Side-chain choices in an antibody designed against a HigA antidote protein

The binder covered a largely helical surface of a bacterial HigA family addiction module antidote protein, where greasy side chains lay among polar and charged ones. All structures and binding effects here were model predictions, so experiments might show something different.

Target sequence: MERRPVHPGSVFLEDVMKPLNLSVTDAARMLGVSRKTLSEFVNEKASLSPEMALRISKATNTSAESWLNMQLKLTIWNARQHEPDNVIPFPLAV

Starting antibody Fv: VH: QVQLQQSGAELMKPGASVKISCKATGYSKKYYYFEWVKQRPGHGLEWIGEILTFDGITNYNEKFKGKATFTADTSSNTAYMQLSSLTSEDSAVYYCARGPFFLGLSDAYWGQGTSVTVSS VL: DIKMTQSPSSMYASLGERVTITCKASQDVYGWLSWFQQKPGKSPKTLIYRASNLADGVPSRFSGSGSGQDYSLTISSLEYEDMGIYYCLQNYGRKYTFGSGTKLEIK

Folding the sequences together gives this model.
Amino acid sequence: MERRPVHPGSVFLEDVMKPLNLSVTDAARMLGVSRKTLSEFVNEKASLSPEMALRISKATNTSAESWLNMQLKLTIWNARQHEPDNVIPFPLAV
Amino acid sequence: QVQLQQSGAELMKPGASVKISCKATGYSKKYYYFEWVKQRPGHGLEWIGEILTFDGITNYNEKFKGKATFTADTSSNTAYMQLSSLTSEDSAVYYCARGPFFLGLSDAYWGQGTSVTVSS
Amino acid sequence: DIKMTQSPSSMYASLGERVTITCKASQDVYGWLSWFQQKPGKSPKTLIYRASNLADGVPSRFSGSGSGQDYSLTISSLEYEDMGIYYCLQNYGRKYTFGSGTKLEIK
Repeated sequence: MERRPVHPGSVFLEDVMKPLNLSVTDAARMLGVSRKTLSEFVNEKASLSPEMALRISKATNTSAESWLNMQLKLTIWNARQHEPDNVIPFPLAV
Repeated sequence: QVQLQQSGAELMKPGASVKISCKATGYSKKYYYFEWVKQRPGHGLEWIGEILTFDGITNYNEKFKGKATFTADTSSNTAYMQLSSLTSEDSAVYYCARGPFFLGLSDAYWGQGTSVTVSS
Repeated sequence: DIKMTQSPSSMYASLGERVTITCKASQDVYGWLSWFQQKPGKSPKTLIYRASNLADGVPSRFSGSGSGQDYSLTISSLEYEDMGIYYCLQNYGRKYTFGSGTKLEIK
């Protein structure tokens, strides 16, 4: 089983906010979101939305696609922890 | 202890292509750039571009578009830069560097450099 | 492209002397400025990132300051191992450009 992919919120906290000495309050203000919204993101309580990815991309001059790719891997990994067992494969066309 | 090991010196003829490798060890994070920098005497340091190993997204200095091409092998933690259509202006020491996802080259560990010499 | 004008291009200084190297950007870089040291025969090493943040393992005699277009690297008391070439680097807009370098030689 593959290791749990990193949550983009923890990457933002550790690799962006901490090196810049930004508080959640200041970073949220600069991103144009509520403190609660950013707090839930960096504490891994909320997934990365496309809108937040665009805000982060603009604020950091990083690729929004790269941020969303991080979230995509995590989202698929989470889904696989409760993999459906009631799916019938579609039949082959003959 | 982060270490970057580059491939050895290259002696090349004009018009050829060369591929430089850069292997990173000792870093636990998967979300980082390989950066590429050119150093010629009298021209200082020039940023060539970068590749994010996680998703292969590249960012090239416009000056080097068409000259340099980046690839990466995430399984071996190795990045590659190919330089095409070599001229004497391409004779330089080429560095790879590894920087964090956000800060990139601004706070990077550097390889030992690879000397490329292009002679007629 | 943002041009970095670094000065002086070279200098001699004595052990224990306070040394200052400057970089001027062609536009505001909003503190997105780093300083690197390259010792003879070695690869560059980060000294300062984001204008004033000391990189890990760098002696405290190094400091960075500035804002807007004007930035400085200071060595408070020059030591023999500080000989080498110093570069500034801007990263505003993720389009890195280096200063031309300052060669620091010790008398």

Residues marked HC or LC belong to the antibody's heavy or light chain, and unmarked residues to the target. Numbering is sequential along each chain. Each mutant was compared with the parent sequence, meaning the best design up to that point.

The first mutant combined HC D55Q and I57A. HC Asp55 had hydrogen-bonded to Ser66 and Asn69, and HC Ile57 had rested against Glu65. Predicted affinity weakened sharply, and the model could not place the antibody reliably. Disturbed hydrogen bonds, lost packing or both may have been responsible.

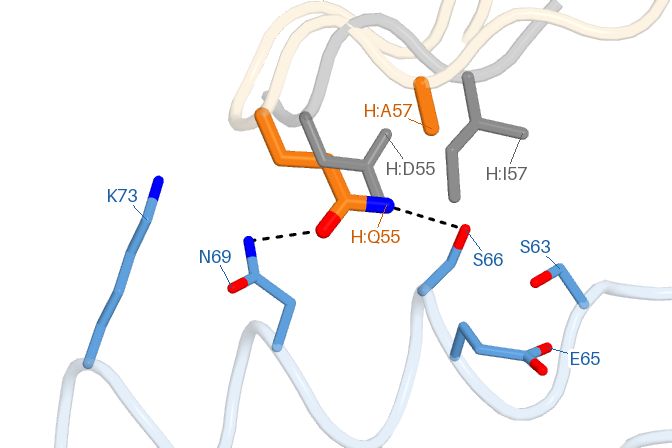
HC D55Q and I57A near Glu65, Ser66 and Asn69, with old side chains gray, new ones orange and target residues blue. Dashes in these pictures mark polar contacts in a single prediction; some don't hold up in repeat predictions, and the text doesn't count them.

LC N91Q and G93N came next. LC Asn91 had no lasting target contact, and LC Gly93 only grazed Asn61. The modelled hold was neither tighter nor looser, so the parent stayed. The new residues engaged the target no more than the old, which probably explained the tie.

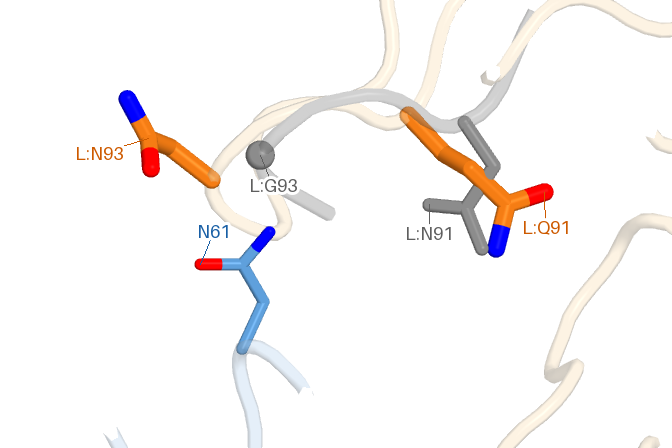
LC G93N and N91Q with Asn61.

HC F101V was paired with LC G93D. HC Phe101 had lain against Thr62, Ser66, Trp67 and Met70, while LC Gly93 skimmed Asn61. This mutant was predicted to bind far less strongly, with no dependable binding arrangement. Valine probably could not fill the ring's space, though the added charge may also have mattered.

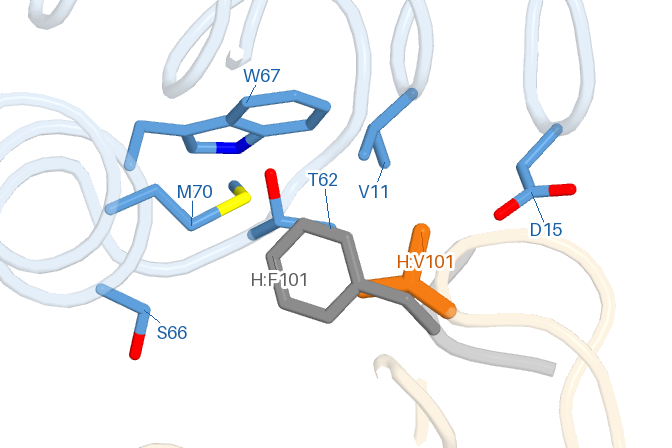
HC F101V among Thr62, Ser66, Trp67 and Met70.

Another mutant joined HC Y31F and D55E with LC R94S. HC Tyr31 had touched Val6 and Met70, HC Asp55 had bonded to Ser66 and Asn69, and LC Arg94 had brushed Asn61 and Thr62. Against the parent, the computed hold was much looser, and the antibody's position was uncertain. Glutamate kept aspartate's charge but may have been too long for its hydrogen bonds, one of several possible causes.

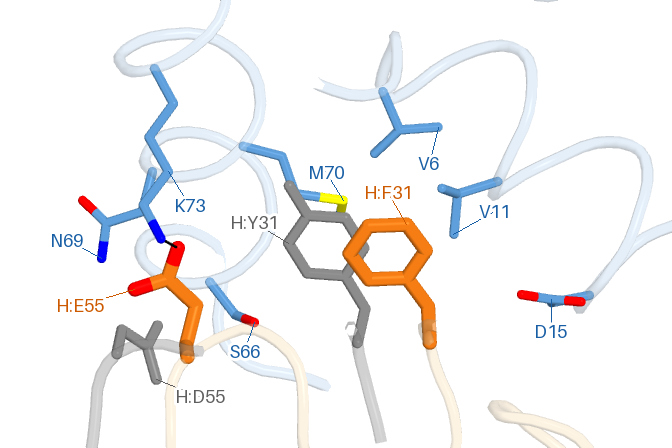
HC Y31F and D55E near Val6, Ser66, Asn69 and Met70.

HC Y31I and F102V were tried with LC R94H. HC Tyr31 had met Val6 and Met70, HC Phe102 had covered Val16, Leu20 and Thr60, and LC Arg94 had skirted Asn61 and Thr62. Predicted affinity was preserved, and the parent remained. HC Ile31 reached Val11 and Met70, HC Val102 lost Leu20, and LC His94 settled against Asn61. Gains and losses may have cancelled.

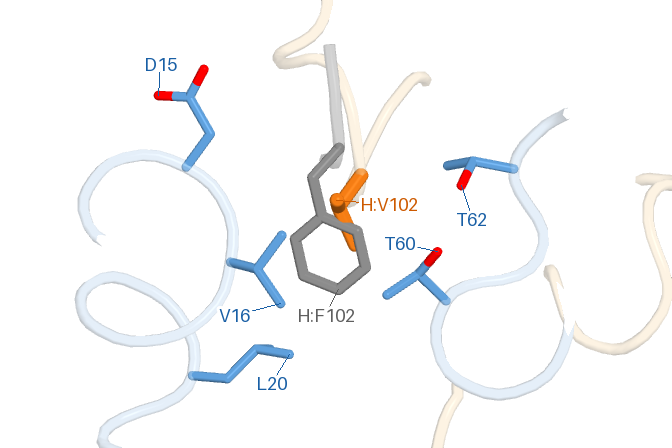
HC F102V beside Val16, Leu20 and Thr60.

HC Y33A and I57D accompanied LC Y30R. Of the old residues, only HC Ile57 had a regular partner, Glu65. The prediction was a far worse binder, with no trustworthy placement. An aspartate beside Glu65 could have been repelled, although removing the tyrosines might also have unsettled the loops.

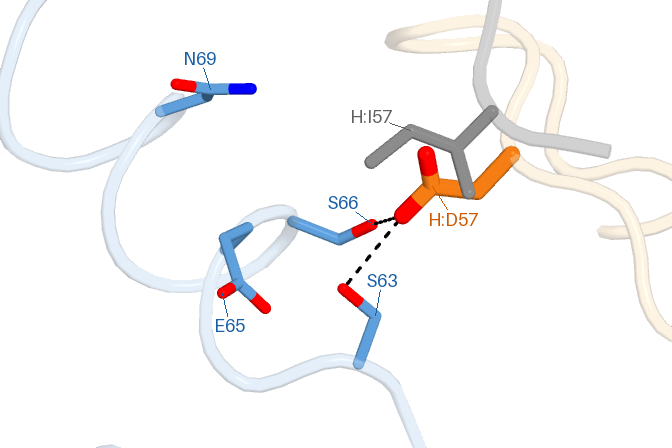
HC I57D near Glu65 and Ser66.

HC Y31L was combined with LC G93N, replacing the tyrosine on Val6 and Met70 and the glycine at the edge of Asn61. Predicted affinity improved, and this mutant became the parent. HC Leu31 kept only Met70, while LC Asn93 still just grazed Asn61. Leucine may have fitted the methionine better, but the contacts did not explain the gain, and neither substitution was tested alone.

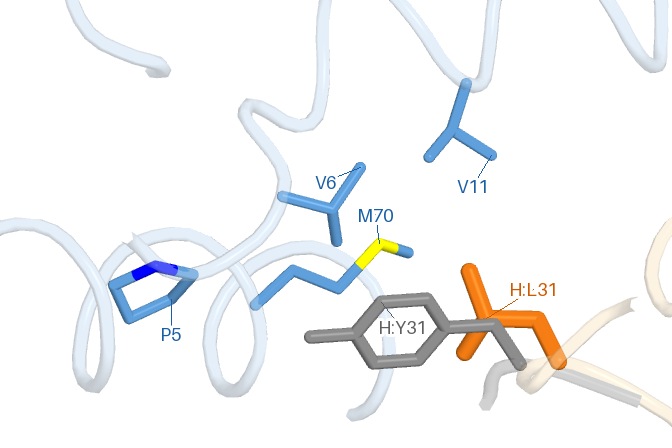
HC Y31L near Val6, Val11 and Met70.

HC L31F and I57T were then made with LC W32F. HC Leu31 had touched Met70, HC Ile57 had touched Glu65, and LC Trp32 had lightly brushed Ala59, Thr60 and Asn61. The effect was a looser modelled hold. HC Phe31 reached Val6, Val11 and Met70, but HC Thr57 left Glu65 and merely skimmed Ser66, and LC Phe32 found no stable partner. The ring's extra reach apparently did not make up for the other changes.

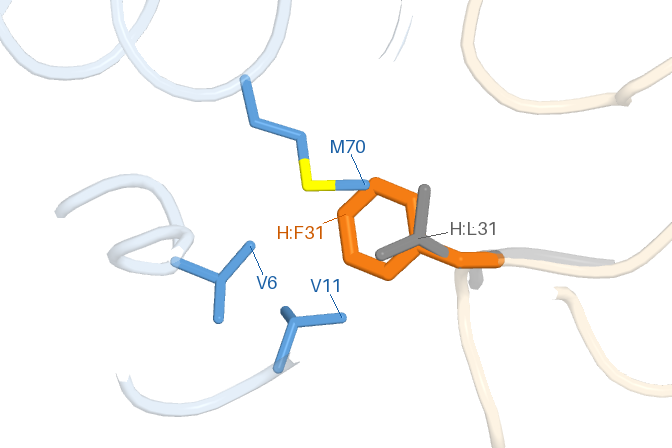
HC L31F with Val6, Val11 and Met70.

HC K30R and L52F altered a lysine with no persistent contact and a leucine that just reached Ser66. The mutant was predicted to bind more strongly and became the parent. HC Arg30 brushed Val6 and Glu14, and HC Phe52 lay against Ser66 and Met70, while HC Phe101 lost Ser66. Fuller burial of Met70 was a plausible reason, though the arginine may have contributed.

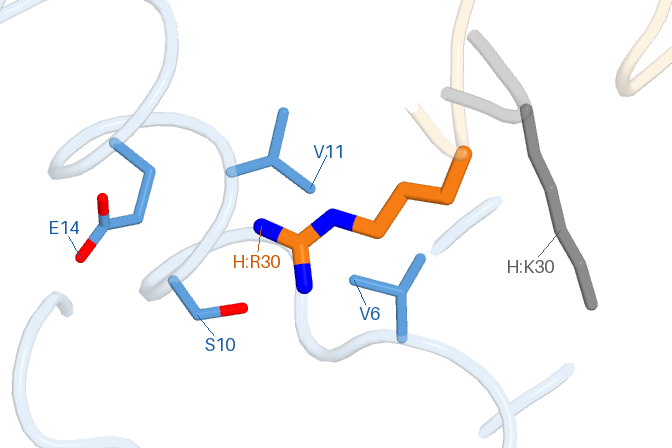
HC K30R near Val6 and Glu14.

HC F54Y and S106D followed. HC Phe54 had rested on Asn69, Met70 and Lys73, and HC Ser106 had no regular contact. The computed hold was neither firmer nor looser than that of the parent, which stayed. HC Tyr54 lost Asn69 but gained a backbone hydrogen bond with Lys73, perhaps an even trade. HC Asp106 remained unengaged.

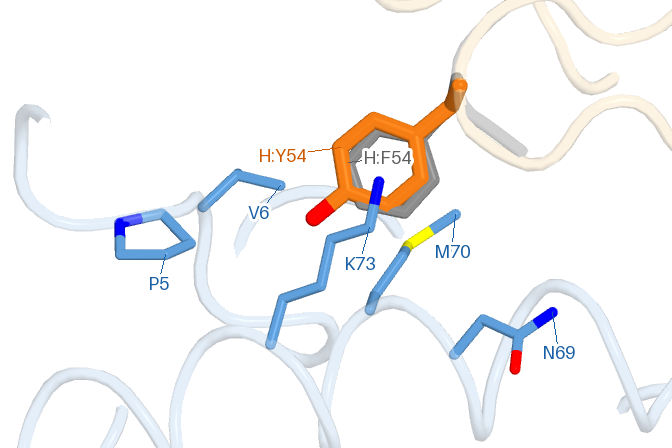
HC F54Y beside Asn69, Met70 and Lys73.

HC I57K and F101Y replaced the isoleucine on Glu65 and the ring on Thr62, Trp67 and Met70. Predicted affinity fell steeply. HC Lys57 formed no lasting contact despite the nearby acid. HC Tyr101 hydrogen-bonded to the Thr60 backbone and left Trp67 and Met70, and the antibody shifted, taking HC Leu31 and HC Phe52 off Met70 too. The hydroxyl may have been a poor fit for that greasy spot.

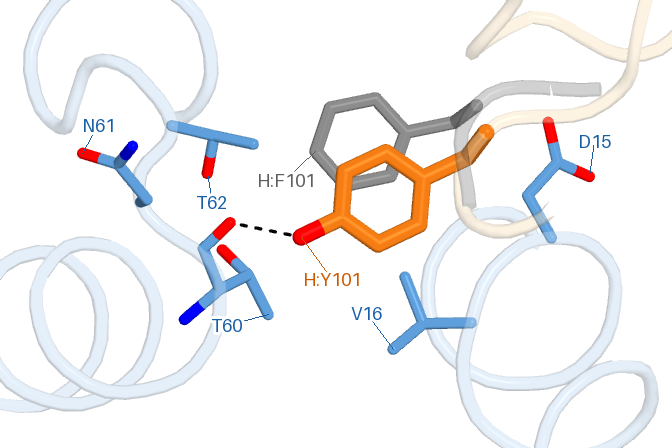
HC F101Y near Thr60, Asn61 and Thr62, with the old binder overlaid on the new pose.

HC Y33N, LC Y30G and LC W32F exchanged three aromatic residues, none in steady contact with the target in this parent. The result was a better predicted binder, and all three were carried forward. LC Phe32 now rested on Leu20, and HC Phe101 regained Ser66, while the other new residues made no lasting contact. Less bulk may have let the loops settle closer, since LC W32F had not reached Leu20 in its earlier combination.

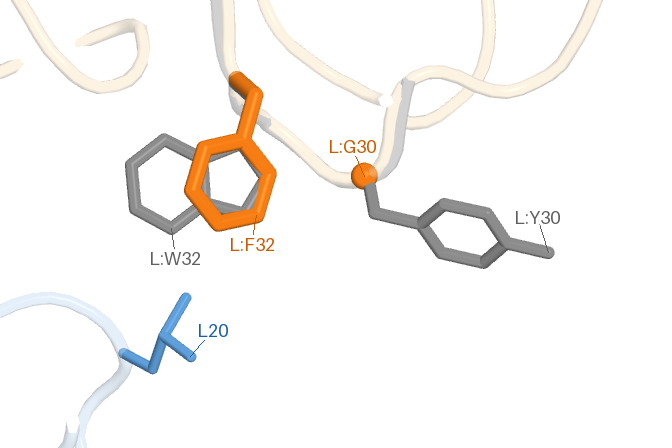
LC W32F and Y30G near Leu20, with the old binder overlaid on the new pose.

HC F54Y and F102Y were joined by LC R94L. HC Phe54 had touched Asn69, Met70 and Lys73, HC Phe102 had spanned Asp15, Val16, Leu20 and Thr60, and LC Arg94 had grazed Asn61. Predicted affinity weakened greatly. HC Tyr54 traded Asn69 for Val6, and HC Tyr102 lost Asp15, although LC Leu94 gained packing and a backbone hydrogen bond at Asn61. Burying a hydroxyl at HC position 102 may have been costly, but the contacts left the size of the drop unexplained.

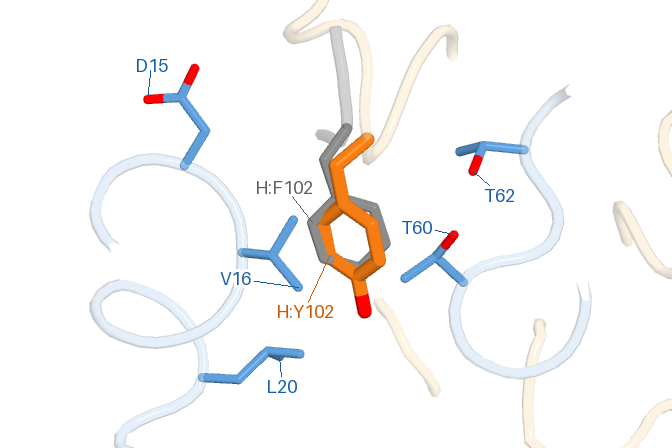
HC F102Y among Asp15, Val16, Leu20 and Thr60.

LC R50Y was made alone. LC Arg50 had leaned on Leu20 and hydrogen-bonded to the Pro19 backbone. The modelled hold tightened, and the substitution entered the parent. LC Tyr50 kept Leu20, while LC Asn53 took over the bond to Pro19. An uncharged ring probably suited leucine better than arginine had.

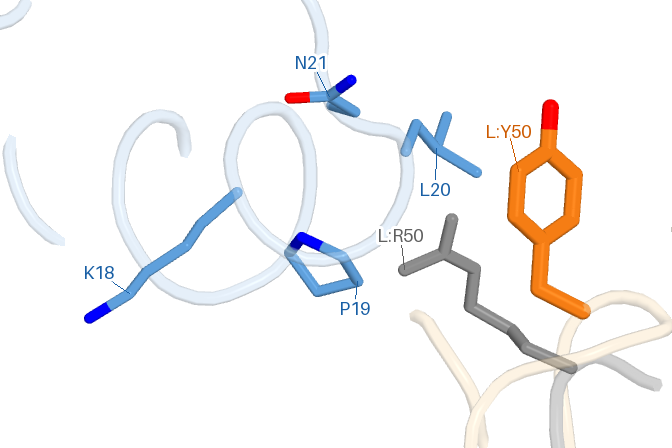
LC R50Y near Pro19 and Leu20.

HC L31F and F101D changed two residues on Met70, the second of which also touched Thr62, Ser66 and Trp67. The mutant was predicted to bind far less strongly and could not be positioned with confidence. Putting a charge into a largely nonpolar site seemed the likeliest cause.

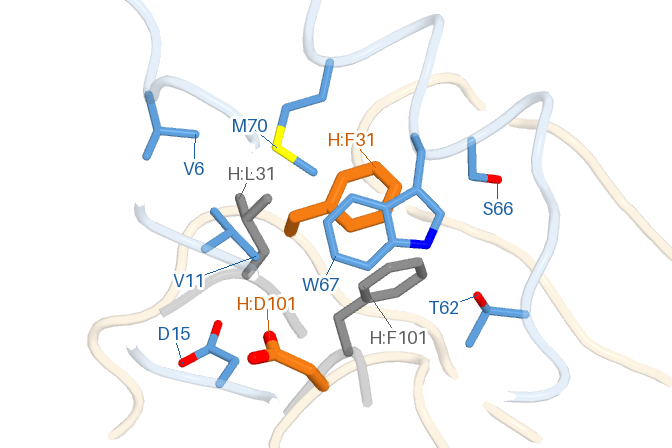
HC L31F and F101D around Val11, Trp67 and Met70.

HC R30K, L31Y and F52Y were combined. HC Arg30 by now formed a salt bridge with Asp15, HC Leu31 touched Met70, and HC Phe52 touched Ser66 and Met70. Relative to the parent, the computed hold was far looser. HC Lys30 lay on Val6, leaving Asp15 to HC Lys29. HC Tyr31 reached Val6, Val11 and Met70, but HC Tyr52 lost Met70, a loss that may have contributed.

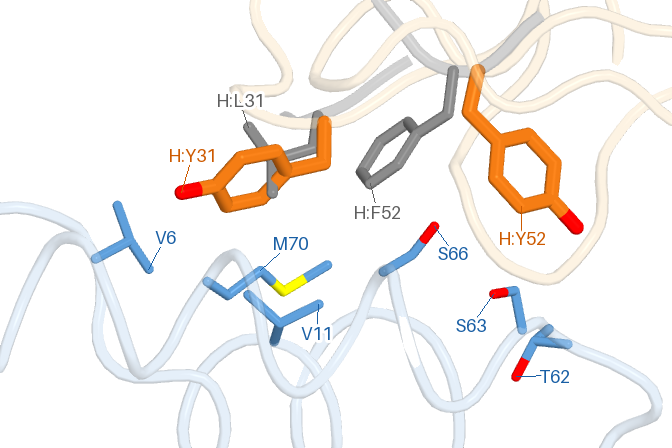
HC L31Y and F52Y near Val6, Val11, Ser66 and Met70.

HC F52S, on its own, replaced the ring against Ser66 and Met70. Predicted affinity dropped sharply. Serine made no sustained contact, suggesting that this position needed a large nonpolar side chain able to reach Met70.

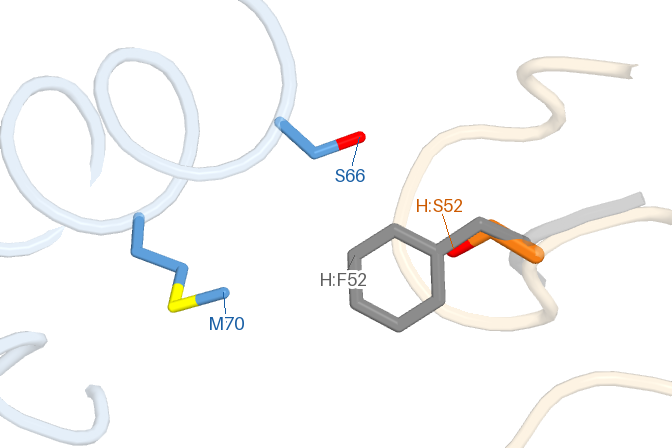
HC F52S with Ser66 and Met70.

HC L31F and F54L exchanged the leucine on Met70 and the phenylalanine on Asn69, Met70 and Lys73. This gave a worse predicted binder. HC Phe31 added Val11, and HC Leu54 kept the same partners, so the contacts offered no clear explanation.

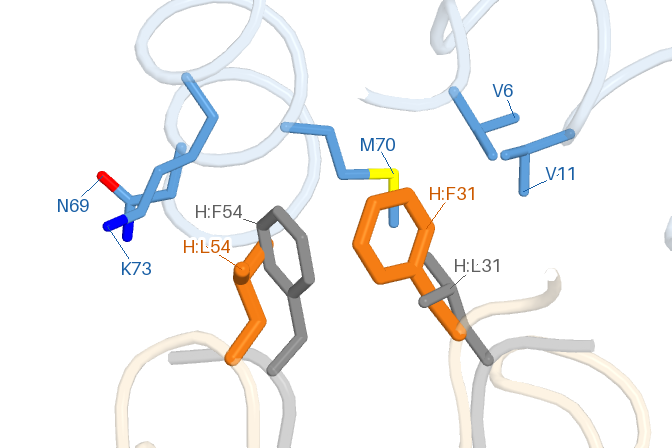
HC F54L and L31F near Val11, Asn69, Met70 and Lys73.

The best design was therefore the parent produced by LC R50Y. It carried HC K30R, Y31L, Y33N and L52F with LC Y30G, W32F, R50Y and G93N, and was predicted to bind far better than the start, through a confidently modelled interface.

Final antibody Fv: VH: QVQLQQSGAELMKPGASVKISCKATGYSKRLYNFEWVKQRPGHGLEWIGEIFTFDGITNYNEKFKGKATFTADTSSNTAYMQLSSLTSEDSAVYYCARGPFFLGLSDAYWGQGTSVTVSS VL: DIKMTQSPSSMYASLGERVTITCKASQDVGGFLSWFQQKPGKSPKTLIYYASNLADGVPSRFSGSGSGQDYSLTISSLEYEDMGIYYCLQNYNRKYTFGSGTKLEIK

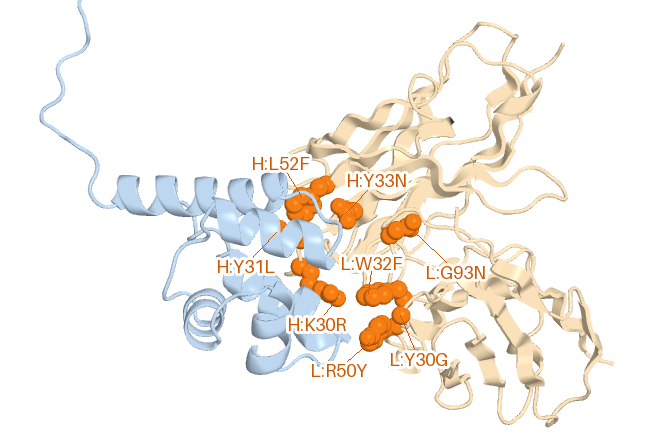
The final complex, with the target pale blue, the binder pale orange and side chains differing from the start as orange spheres.

The predictions favored nonpolar cover over two patches of this target. Met70 was enclosed by HC Leu31 and phenylalanines at HC positions 52, 54 and 101. The patch around Val16, Pro19 and Leu20 was covered by HC Phe102, HC Leu103, LC Phe32 and LC Tyr50. Around them, the favored design had a short acid, HC Asp55, for Ser66 and Asn69, HC Ile57 against Glu65, HC Arg30 paired with Asp15, and LC Asn53 bonded to the Pro19 backbone.

The predictions argued against serine at HC position 52. With less certainty, because the substitutions came in groups, they also disfavored replacing HC Asp55, HC Ile57 or HC Phe101, restoring a ring at HC position 31, or adding a hydroxyl to HC Phe52 or HC Phe102. Fit appeared to matter more than touching additional residues.